# Editing an antibody Fv against a DUF1508 protein

The target is a DUF1508 domain-containing protein from Hyphomicrobiales: MVSMIVFKPNPHALRVTPSAKEPGRFDWSIARDGVVVRQSVRSFGSEGASEADGDVAFREITARWQSAR

The starting Fv is: VH: EVQLVQSGAEVKKPGSSVKVSCKASGYTSTSTRISWVRQAPGQGLEWMGVIIPRSGSTNYAQKFQGRVTITADESTSTAYMELSSLRSEDTAVYYCARREGIQSQALAYWGQGTLVTVSS VL: NFMLTQPHSVSESPGKTVTISCTRSSGSITIYYVQWYQQRPGSAPTTVIYEYDKRPSGVPDRFSGSIDSSSNSASLTISGLKTEDEADYYCQSLESFFGPIVFGGGTKLTVL

Folding the sequences together gives this model.
């Protein structure tokens, strides 16, 4: 019987929320299987800017996670 | 269930602008985002840009940067796409489509499409 | 920037199986999900597969999706082909969460 490697979907999720510390600005976080593993170190002036910064981190953490498997 | 209803077909002259509306019914989430996608006759789907209605944040495809403006009015649950400096190659069906947030990567709901014809 | 490449057309007989490929030109296909849309003539696209291999409610289980990380590709497989499956099919993925959203060039499926 030939073993098939079951593909596991990327477990990371990016979230952008209004900053509690800096009203009118936005933070991001990345969860792995629902547990936060990375957060923005600064806030952003728009939802889109925060999402773009978080997306870079999302790609990095996903790539490292896939390499370590 | 979410429904997206778009404004009616338009015939435009080259050099003019068109503004297409997209009214959503059903619930509104803070992470909702509306994309505009067009399809020229016999051609494929082409993404134009996105808006997050809650904040007004937008991102536009480079091809349309400077010609497209996407806006939203949360009080009427309506998004708008305006394309300026129209050319004959802008003749297409224009769709609005909705994603439910950052991680919902599918365009889960589509409007019926709006035919915009650009001719002299 | 990347492209998603699909065959321009595929055809097969009723009752048979067809597979439509979608190859990502750069960046790993495993980072962002792949979706598949069906578009019948005169209609808006509808989702038949999301998140690589999941079916929305109402989509028959003869539609399935898969990926192959070694070829950097996704596939839509339709078994037990029916004449109502005749449509255009588009794959889709992301360059980033806030866009661009990238579509494949589309595949015309003919059921003869």
């Amino acid at each position: 019987m030939v073993s098939m490697i079951v593909f596991k979907p990327n477990p990371h999720a990016l979230r952008v929320t209004p900053s509690a510390k800096e009203p009118g600005r936005f933070d991001w976080s990345i969860a792995r299987d629902g547990v936060v593993v990375r957060q923005s170190v600064r806030s952003f002036g728009s939802e889109g800017a925060s999402e773009a910064d978080g997306d870079v981190a999302f790609r990095e953490i996903t790539a490292r996670w896939q390499s370590a498997r | 269930e979410v429904q997206l209803v778009q404004s009616g077909a338009e015939v435009k002259k080259p050099g003019s602008s068109v503004k297409v509306s997209c009214k959503a019914s059903g619930y509104t989430s803070t992470s909702t985002r509306i994309s505009w996608v067009r399809q020229a006759p016999g051609q494929g789907l082409e993404w134009m840009g996105v808006i997050i209605p809650r904040s007004g944040s937008t991102n536009y495809a480079q091809k349309f940067q400077g010609r497209v403006t996407i806006t939203a009015d949360e009080s009427t649950s309506t998004a708008y796409m305006e394309l300026s400096s129209l050319r004959s190659e802008d003749t297409a069906v224009y769709y609005c489509a909705r994603r439910e947030g950052i991680q919902s990567q599918a365009l889960a709901y589509w409007g019926q499409g709006t035919l915009v014809t650009v001719s002299s | 920037n990347f492209m998603l490449t699909q065959p321009h057309s595929v055809s097969e007989s009723p009752g048979k199986t067809v597979t439509i490929s979608c190859t990502r030109s750069s960046g790993s296909i495993t980072i962002y999900y792949v979706q598949w849309y069906q578009q019948r003539p005169g209609s808006a696209p509808t989702t038949v597969i999301y998140e690589y291999d999941k079916r929305p409610s109402g989509v028959p289980d003869r539609f399935s999706g898969s990926i192959d990380s070694s070829s950097n590709s996704a596939s839509l497989t339709i078994s037990g082909l029916k004449t109502e499956d005749e449509a255009d099919y588009y794959c889709q993925s992301l360059e980033s969460f806030f866009g661009p959203i990238v579509f494949g060039g589309g595949t015309k499926l003919t059921v003869l």

H: and L: mark the binder's heavy and light chains, and residues without a prefix belong to the target. Numbering is sequential along each chain. All structures here are predicted, and every binding outcome is inferred from them without measurement.

The site combines a strand (H12 to V16), the loop before it, and a helical stretch from E47 to Q66. It offers the acids E47, E51 and D55, the hydrophobic L14, V16 and F58, and the basic R59. Each design edits the incumbent, the best design so far.

## Design 1: H:T32I and H:S57E

H:T32 in CDR-H1 has no lasting target contact, and H:S57 in CDR-H2 only grazes S46, E47 and G48. When introduced into this binder, H:T32I and H:S57E improve predicted binding, and both are kept.

H:E57 hydrogen-bonds to S46 and the G48 backbone, while H:I32 still has no steady partner. Packing of H:I102 on R15 and L:I31 on T62 drops out. Glutamate's longer reach may explain the gain, but neither edit is tested alone.

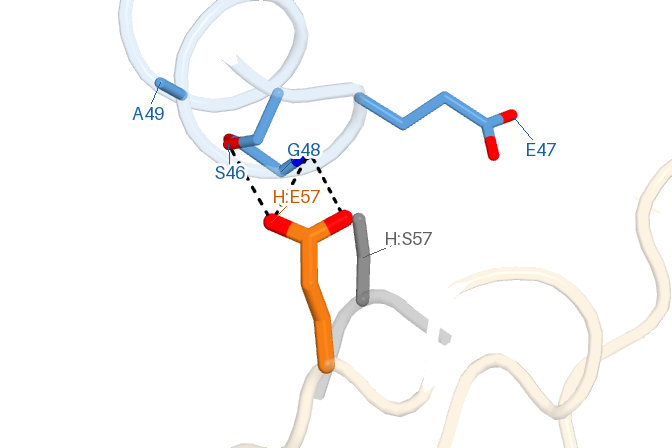
H:S57E beside target S46, E47, G48 and A49, with the old side chain gray, the new one orange and target residues blue. Here and below, any dashes link polar atoms that lie close in one sampled model; only those that persist from model to model count as bonds in the text.

## Design 2: L:S96K

L:S96 in CDR-L3 brushes D55 and R59. Summary for L:S96K: a predicted improvement, which joins the incumbent.

The lysine packs against R59, bringing like charges close. Its long side chain may add enough contact to outweigh the repulsion, though the contacts do not clearly explain the gain.

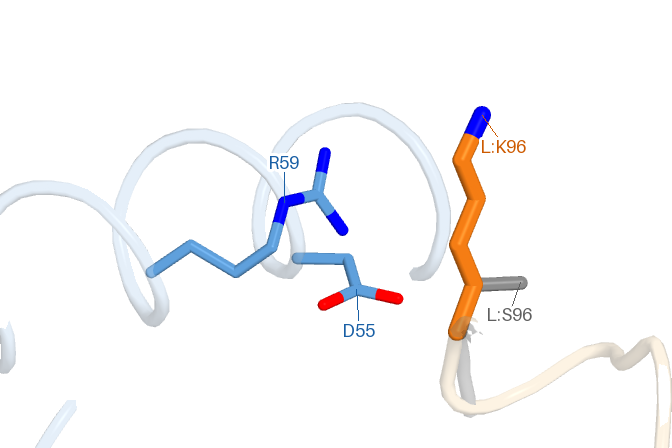
L:S96K with target D55 and R59.

## Design 3: L:S28D and L:I31L

In CDR-L1, L:S28 just reaches Q66, while L:I31 rests on F58 and hydrogen-bonds to N10 through its backbone. For L:S28D with L:I31L, predicted binding is lower, so the incumbent stands.

L:D28 hydrogen-bonds to Q66. L:L31 keeps the old contacts and adds R59 and T62, but L:Y32 stops packing against R59. Leucine's different branching may displace that neighbour, or burying part of the aspartate may cost more than its bond returns.

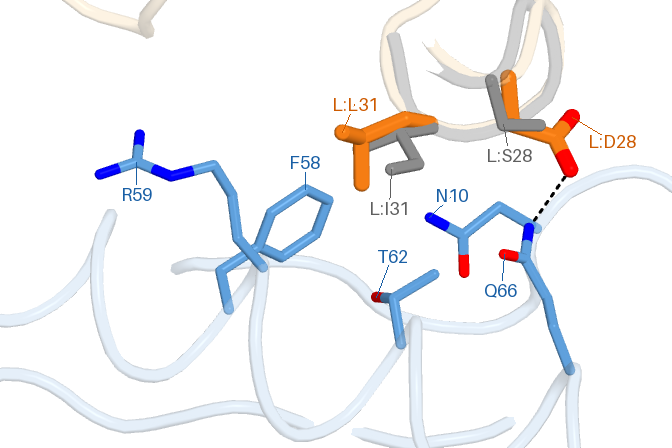
L:I31L and L:S28D with target N10, F58, R59, T62 and Q66.

## Design 4: H:S104N and L:S28L

H:S104 in CDR-H3 makes no consistent target contact, and L:S28 skims Q66. The likely effect of H:S104N with L:S28L is that modelled binding gets stronger. Both carry forward.

Neither new residue engages the target more than before. However, the L:T30 backbone gains a hydrogen bond to Q66, and framework L:I67 packs against F7. The benefit may be indirect, through loop positioning, and cannot be assigned to either edit.

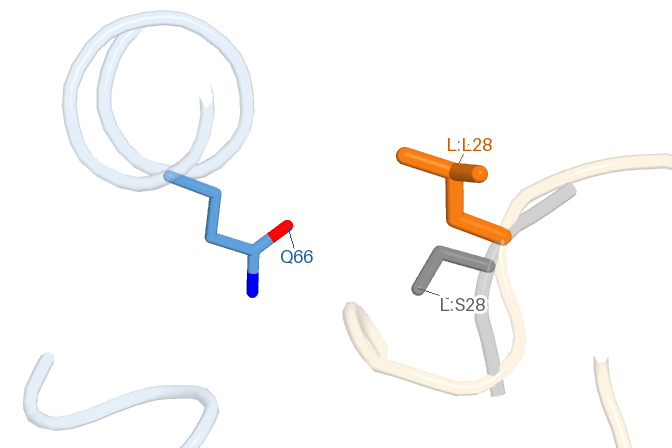
L:S28L with target Q66.

## Design 5: L:I31N and L:F97R

L:I31 now lies against F58 and T62. L:F97 in CDR-L3 sits among L14, E51, D55 and F58, with its backbone hydrogen-bonded to D55. On the matter of L:I31N with L:F97R, predicted binding suffers badly, and both are dropped.

No reliable pose emerges, so there are no new contacts to read. Both edits put polar groups where hydrophobic side chains cover F58, a plausible cause of the loss.

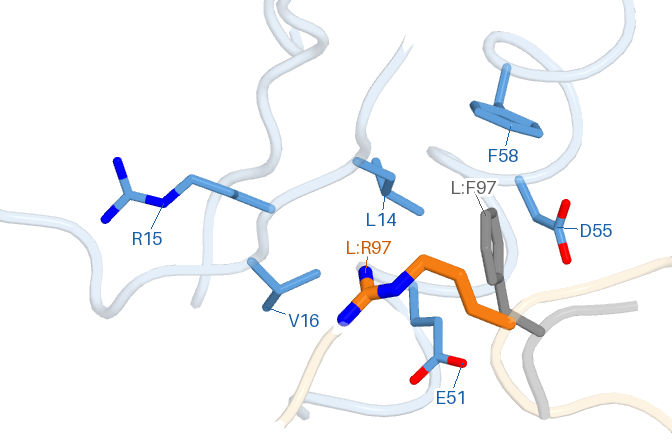
L:F97R laid onto the earlier design's pose, with target L14, R15, V16, E51, D55 and F58.

## Design 6: H:R33L and H:R54Y

H:R33 in CDR-H1 forms a salt bridge with E51, and H:R54 in CDR-H2 grazes E47. Grafting H:R33L and H:R54Y onto the incumbent greatly loosens its predicted grip. Neither is kept.

The binder cannot be placed with confidence. The pair strips positive charge from loops facing an acidic surface, and leucine cannot pair with E51, which probably contributes.

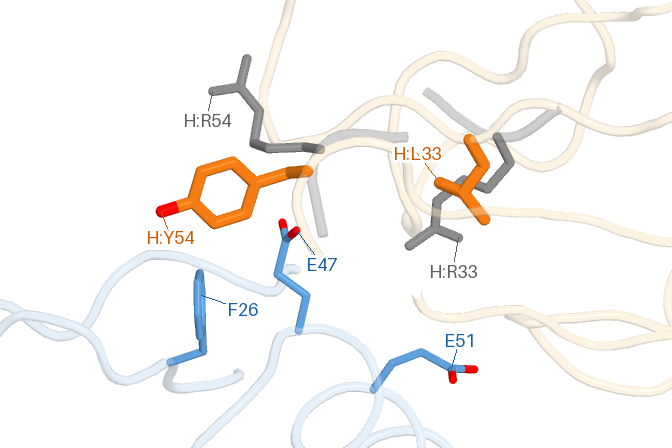
H:R54Y and H:R33L with target F26, E47 and E51.

## Design 7: H:Q103K and L:Y52L

H:Q103 in CDR-H3 lies against A13 and hydrogen-bonds to the L14 backbone, while L:Y52 in CDR-L2 rests on P9. When introduced together, H:Q103K and L:Y52L impair predicted binding, and the incumbent stays.

L:L52 still meets P9, and L:Y33 gains a hydrogen bond to the N10 backbone, but H:K103 hardly reaches L14. An amide suits exposed strand backbone because it both donates and accepts hydrogen bonds. Its loss is a likely cause, although L:Y52L may share the cost.

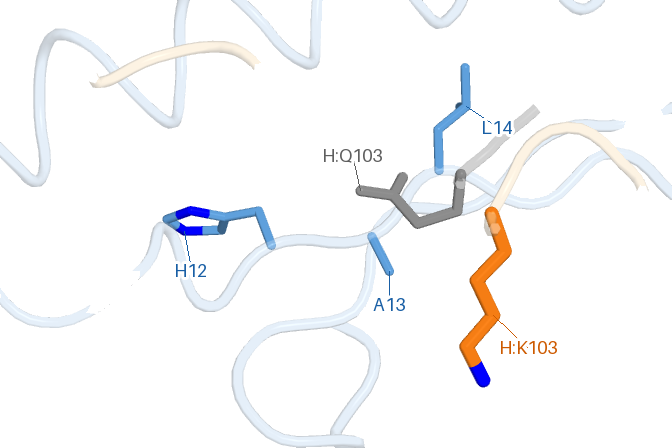
H:Q103K with target H12, A13 and L14.

## Design 8: H:Q103T and L:K96S

H:Q103 holds the strand at A13 and L14, and L:K96 sits near R59. Summary for H:Q103T with the reversion L:K96S: a predicted setback, not carried forward.

H:T103 only brushes L14, probably being too short for the backbone bond, and L:S96 again grazes D55 and R59. Since the reversion undoes the gain of design 2, the threonine's own share is uncertain.

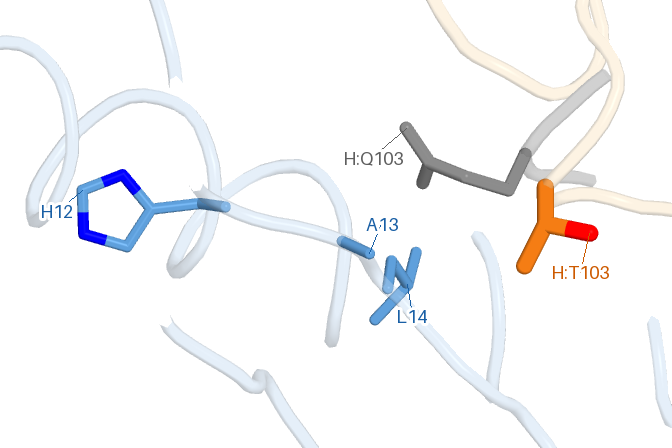
H:Q103T with target H12, A13 and L14.

## Design 9: H:E57Y and L:I31F

H:E57 hydrogen-bonds to S46 and the G48 backbone, and L:I31 covers F58 and T62. For H:E57Y with L:I31F, computed binding is far lower. Both are discarded.

H:Y57 trades those bonds for packing on G48. L:F31 keeps its backbone bond to N10 but leaves F58, lying along R59, T62, A63 and Q66. H:I102 loses L14, V16 and E51, while other residues gain contacts with E47 and D55. The bulkier rings may shift the Fv enough to unseat CDR-H3.

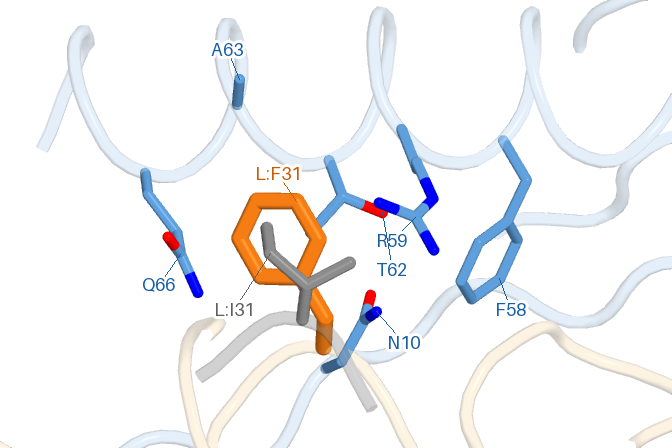
L:I31F with target N10, F58, R59, T62, A63 and Q66.

## Design 10: L:F98A

L:F98 in CDR-L3 hydrogen-bonds to E51 through its backbone. The likely effect of L:F98A is that predicted binding gets weaker, so phenylalanine stays.

L:A98 scarcely meets E51, H:Q103 loses its bond to L14, and L:K96 is no longer close to R59. Alanine has the same backbone groups, so the ring presumably helps hold the loop in position.

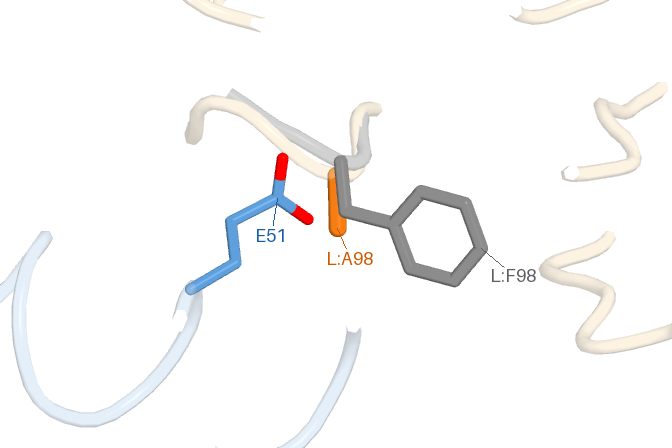
L:F98A with target E51.

## Design 11: H:R33N and H:I102H

H:R33 pairs with E51, and H:I102 in CDR-H3 packs against L14, V16 and E51. On the matter of H:R33N with H:I102H, expected binding suffers severely. The incumbent is retained.

The prediction yields no trustworthy pose. Asparagine removes a complementary charge and histidine brings a polar ring to a largely hydrophobic patch, and either could be responsible.

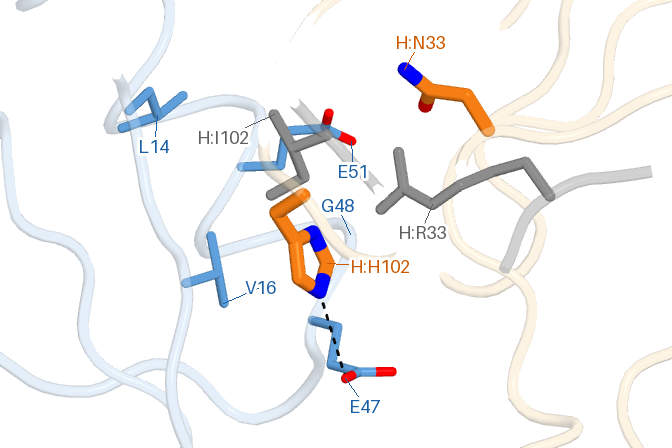
H:I102H and H:R33N with target L14, V16, E47, G48 and E51.

## Design 12: H:R33Q

Here H:R33, the salt-bridge partner of E51, changes alone. Grafting H:R33Q onto the incumbent sharply loosens its modelled grip, and the edit is dropped.

H:Q33 still hydrogen-bonds to E51, H:R99 takes up a salt bridge with it, and H:R54 and L:Y33 gain contacts. Meanwhile H:Q103 lets go of A13 and L14. Charge at this exact position appears to matter, since neither a neutral bond nor another arginine compensates.

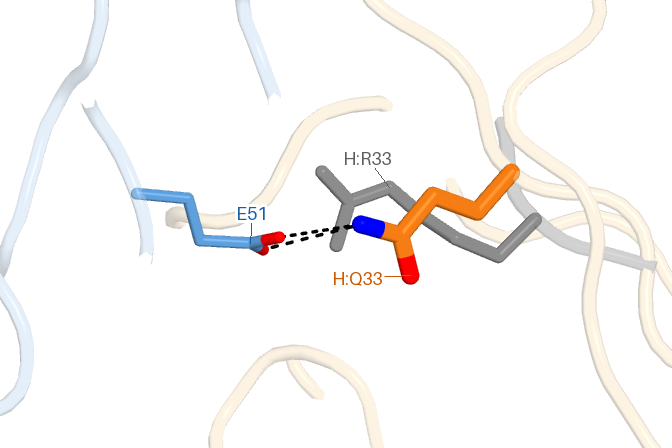
H:R33Q with target E51.

## Design 13: L:Y32W and L:F98G

L:Y32 in CDR-L1 hydrogen-bonds to D55 and R59 and lies against F58 and R59. The L:F98 backbone bonds to E51. When introduced into this binder, L:Y32W and L:F98G greatly impair predicted binding, and neither is kept.

The pose is too uncertain to interpret. Tryptophan is larger and lacks tyrosine's hydroxyl, while glycine may slacken CDR-L3. Design 10 suggests that losing the L:F98 ring accounts for some of the damage.

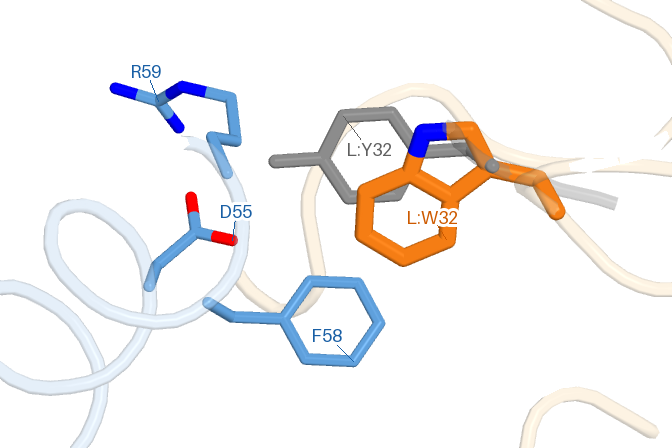
L:Y32W with target D55, F58 and R59.

## Design 14: L:F97R

L:F97, nestled among L14, E51, D55 and F58, now becomes arginine on its own. Summary for L:F97R: a large predicted setback, leaving the incumbent in place.

Again no dependable pose forms, so this edit could by itself account for design 5. Despite the nearby acids, the spot seems to need nonpolar packing more than positive charge.

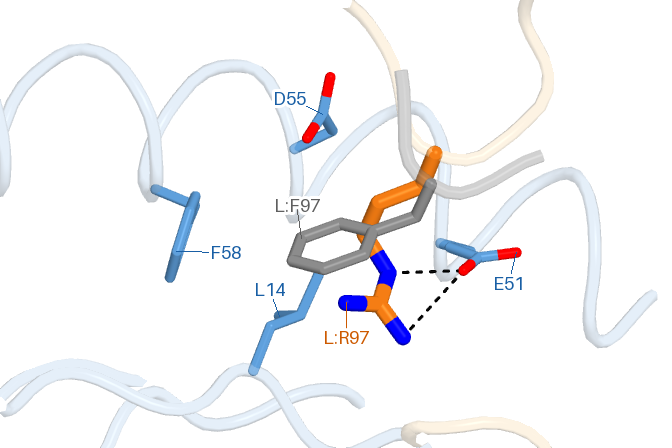
L:F97R with target L14, E51, D55 and F58.

## Design 15: L:F97Y

This edit adds a hydroxyl to the ring that contacts L14, E51, D55 and F58. For L:F97Y, predicted binding is much lower, and phenylalanine remains.

No convincing complex is found. A snug pocket with no room or partner for the hydroxyl would explain such sensitivity.

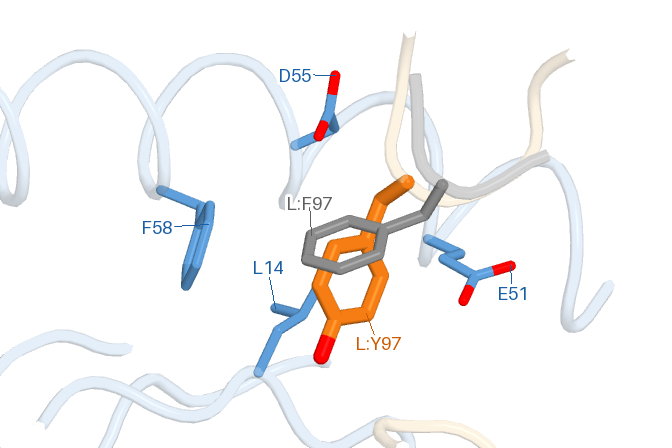
L:F97Y with target L14, E51, D55 and F58.

## Design 16: L:Y33V and L:F97W

L:Y33 in CDR-L1 lightly touches N10, and L:F97 spans strand residue L14 and the helix. The likely effect of L:Y33V with L:F97W is that computed binding gets far weaker. Both are set aside.

There is no reliable pose to inspect. An oversized tryptophan fits the snug-pocket reading, though the valine may also hurt.

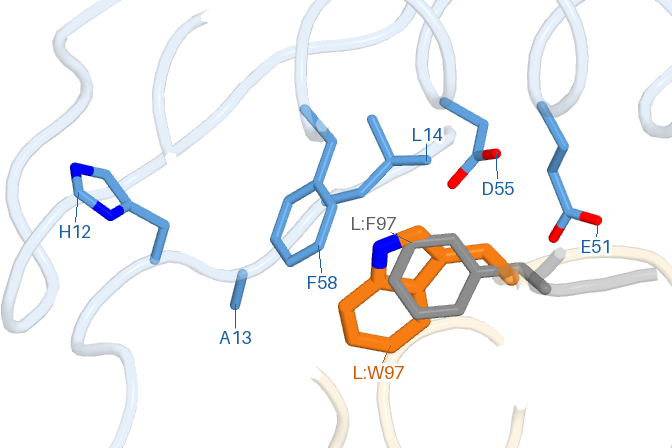
L:F97W with target H12, A13, L14, E51, D55 and F58.

## Design 17: H:I52R

H:I52 in CDR-H2 makes only glancing contact with E47 and E51. On the matter of H:I52R, predicted binding improves, giving a new incumbent.

H:R52 joins H:R33 in salt-bridging E51. H:E57 loses its hydrogen bonds to S46 and G48, and L:F98 its backbone bond to E51. The added charge pairing apparently outweighs these losses.

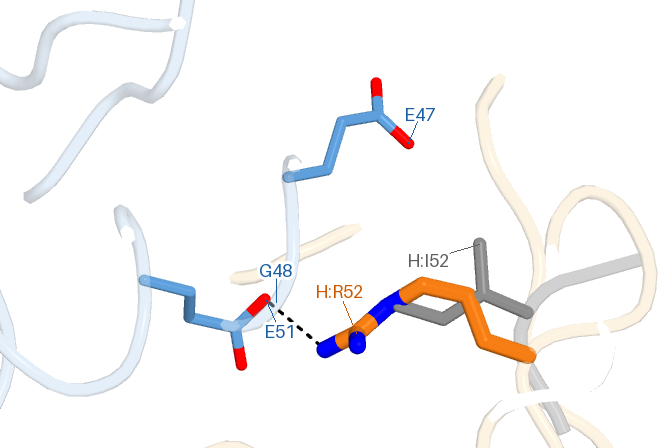
H:I52R with target E47, G48 and E51.

## Design 18: H:R54S

In this incumbent, H:R54 forms a salt bridge with E47. Grafting H:R54S onto it leaves its predicted grip about unchanged, and the edit is not adopted.

H:S54 only skims E47. The lost bridge seems to be worth little, perhaps because water competes well for these charges.

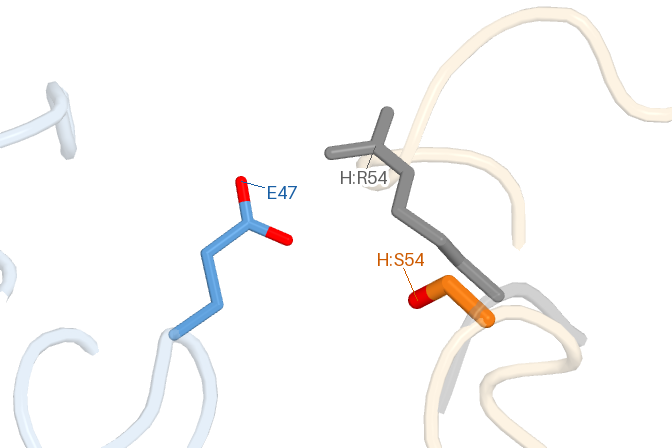
H:R54S with target E47.

## The final design

The best overall is design 17: VH: EVQLVQSGAEVKKPGSSVKVSCKASGYTSTSIRISWVRQAPGQGLEWMGVIRPRSGETNYAQKFQGRVTITADESTSTAYMELSSLRSEDTAVYYCARREGIQNQALAYWGQGTLVTVSS VL: NFMLTQPHSVSESPGKTVTISCTRSSGLITIYYVQWYQQRPGSAPTTVIYEYDKRPSGVPDRFSGSIDSSSNSASLTISGLKTEDEADYYCQSLEKFFGPIVFGGGTKLTVL

It carries H:T32I, H:I52R, H:S57E, H:S104N, L:S28L and L:S96K. Its interface is modelled with confidence, and its predicted binding is far better than that of the starting Fv.

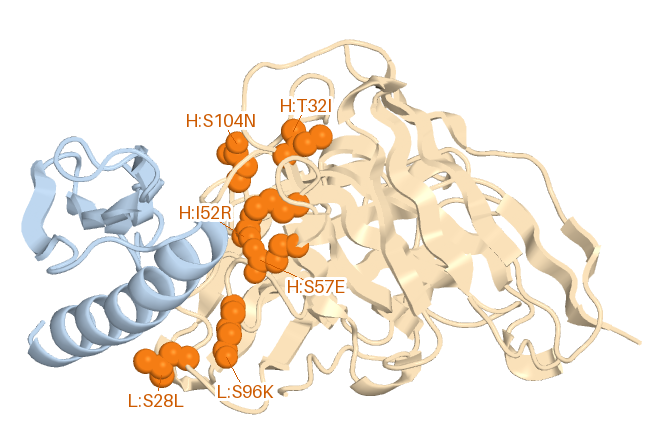
The whole final complex, with the target pale blue, the binder pale orange and side chains that differ from the start as orange spheres.

## What this target wants

The predictions favor positive charge aimed at E51, with arginine at both H:33 and H:52. The bridge from H:R54 to E47 appears dispensable.

They also favor closely fitted hydrophobic packing between strand and helix. Phenylalanine at L:97, against L14 and F58, is the clearest case, and neighbouring L:F98 seems to support the loop. H:I102 on L14 and V16, L:I31 on F58, L:Y32 at D55 and R59, and H:Q103 along the strand all look worth keeping, though that evidence comes from paired edits. Lysine is favored over serine at L:96, even beside R59.

The predictions disfavor neutralizing H:R33, trimming L:F98, and adding charge, a hydroxyl or probably bulk at L:97. New contacts elsewhere do not make up for disturbing these positions in any design tried.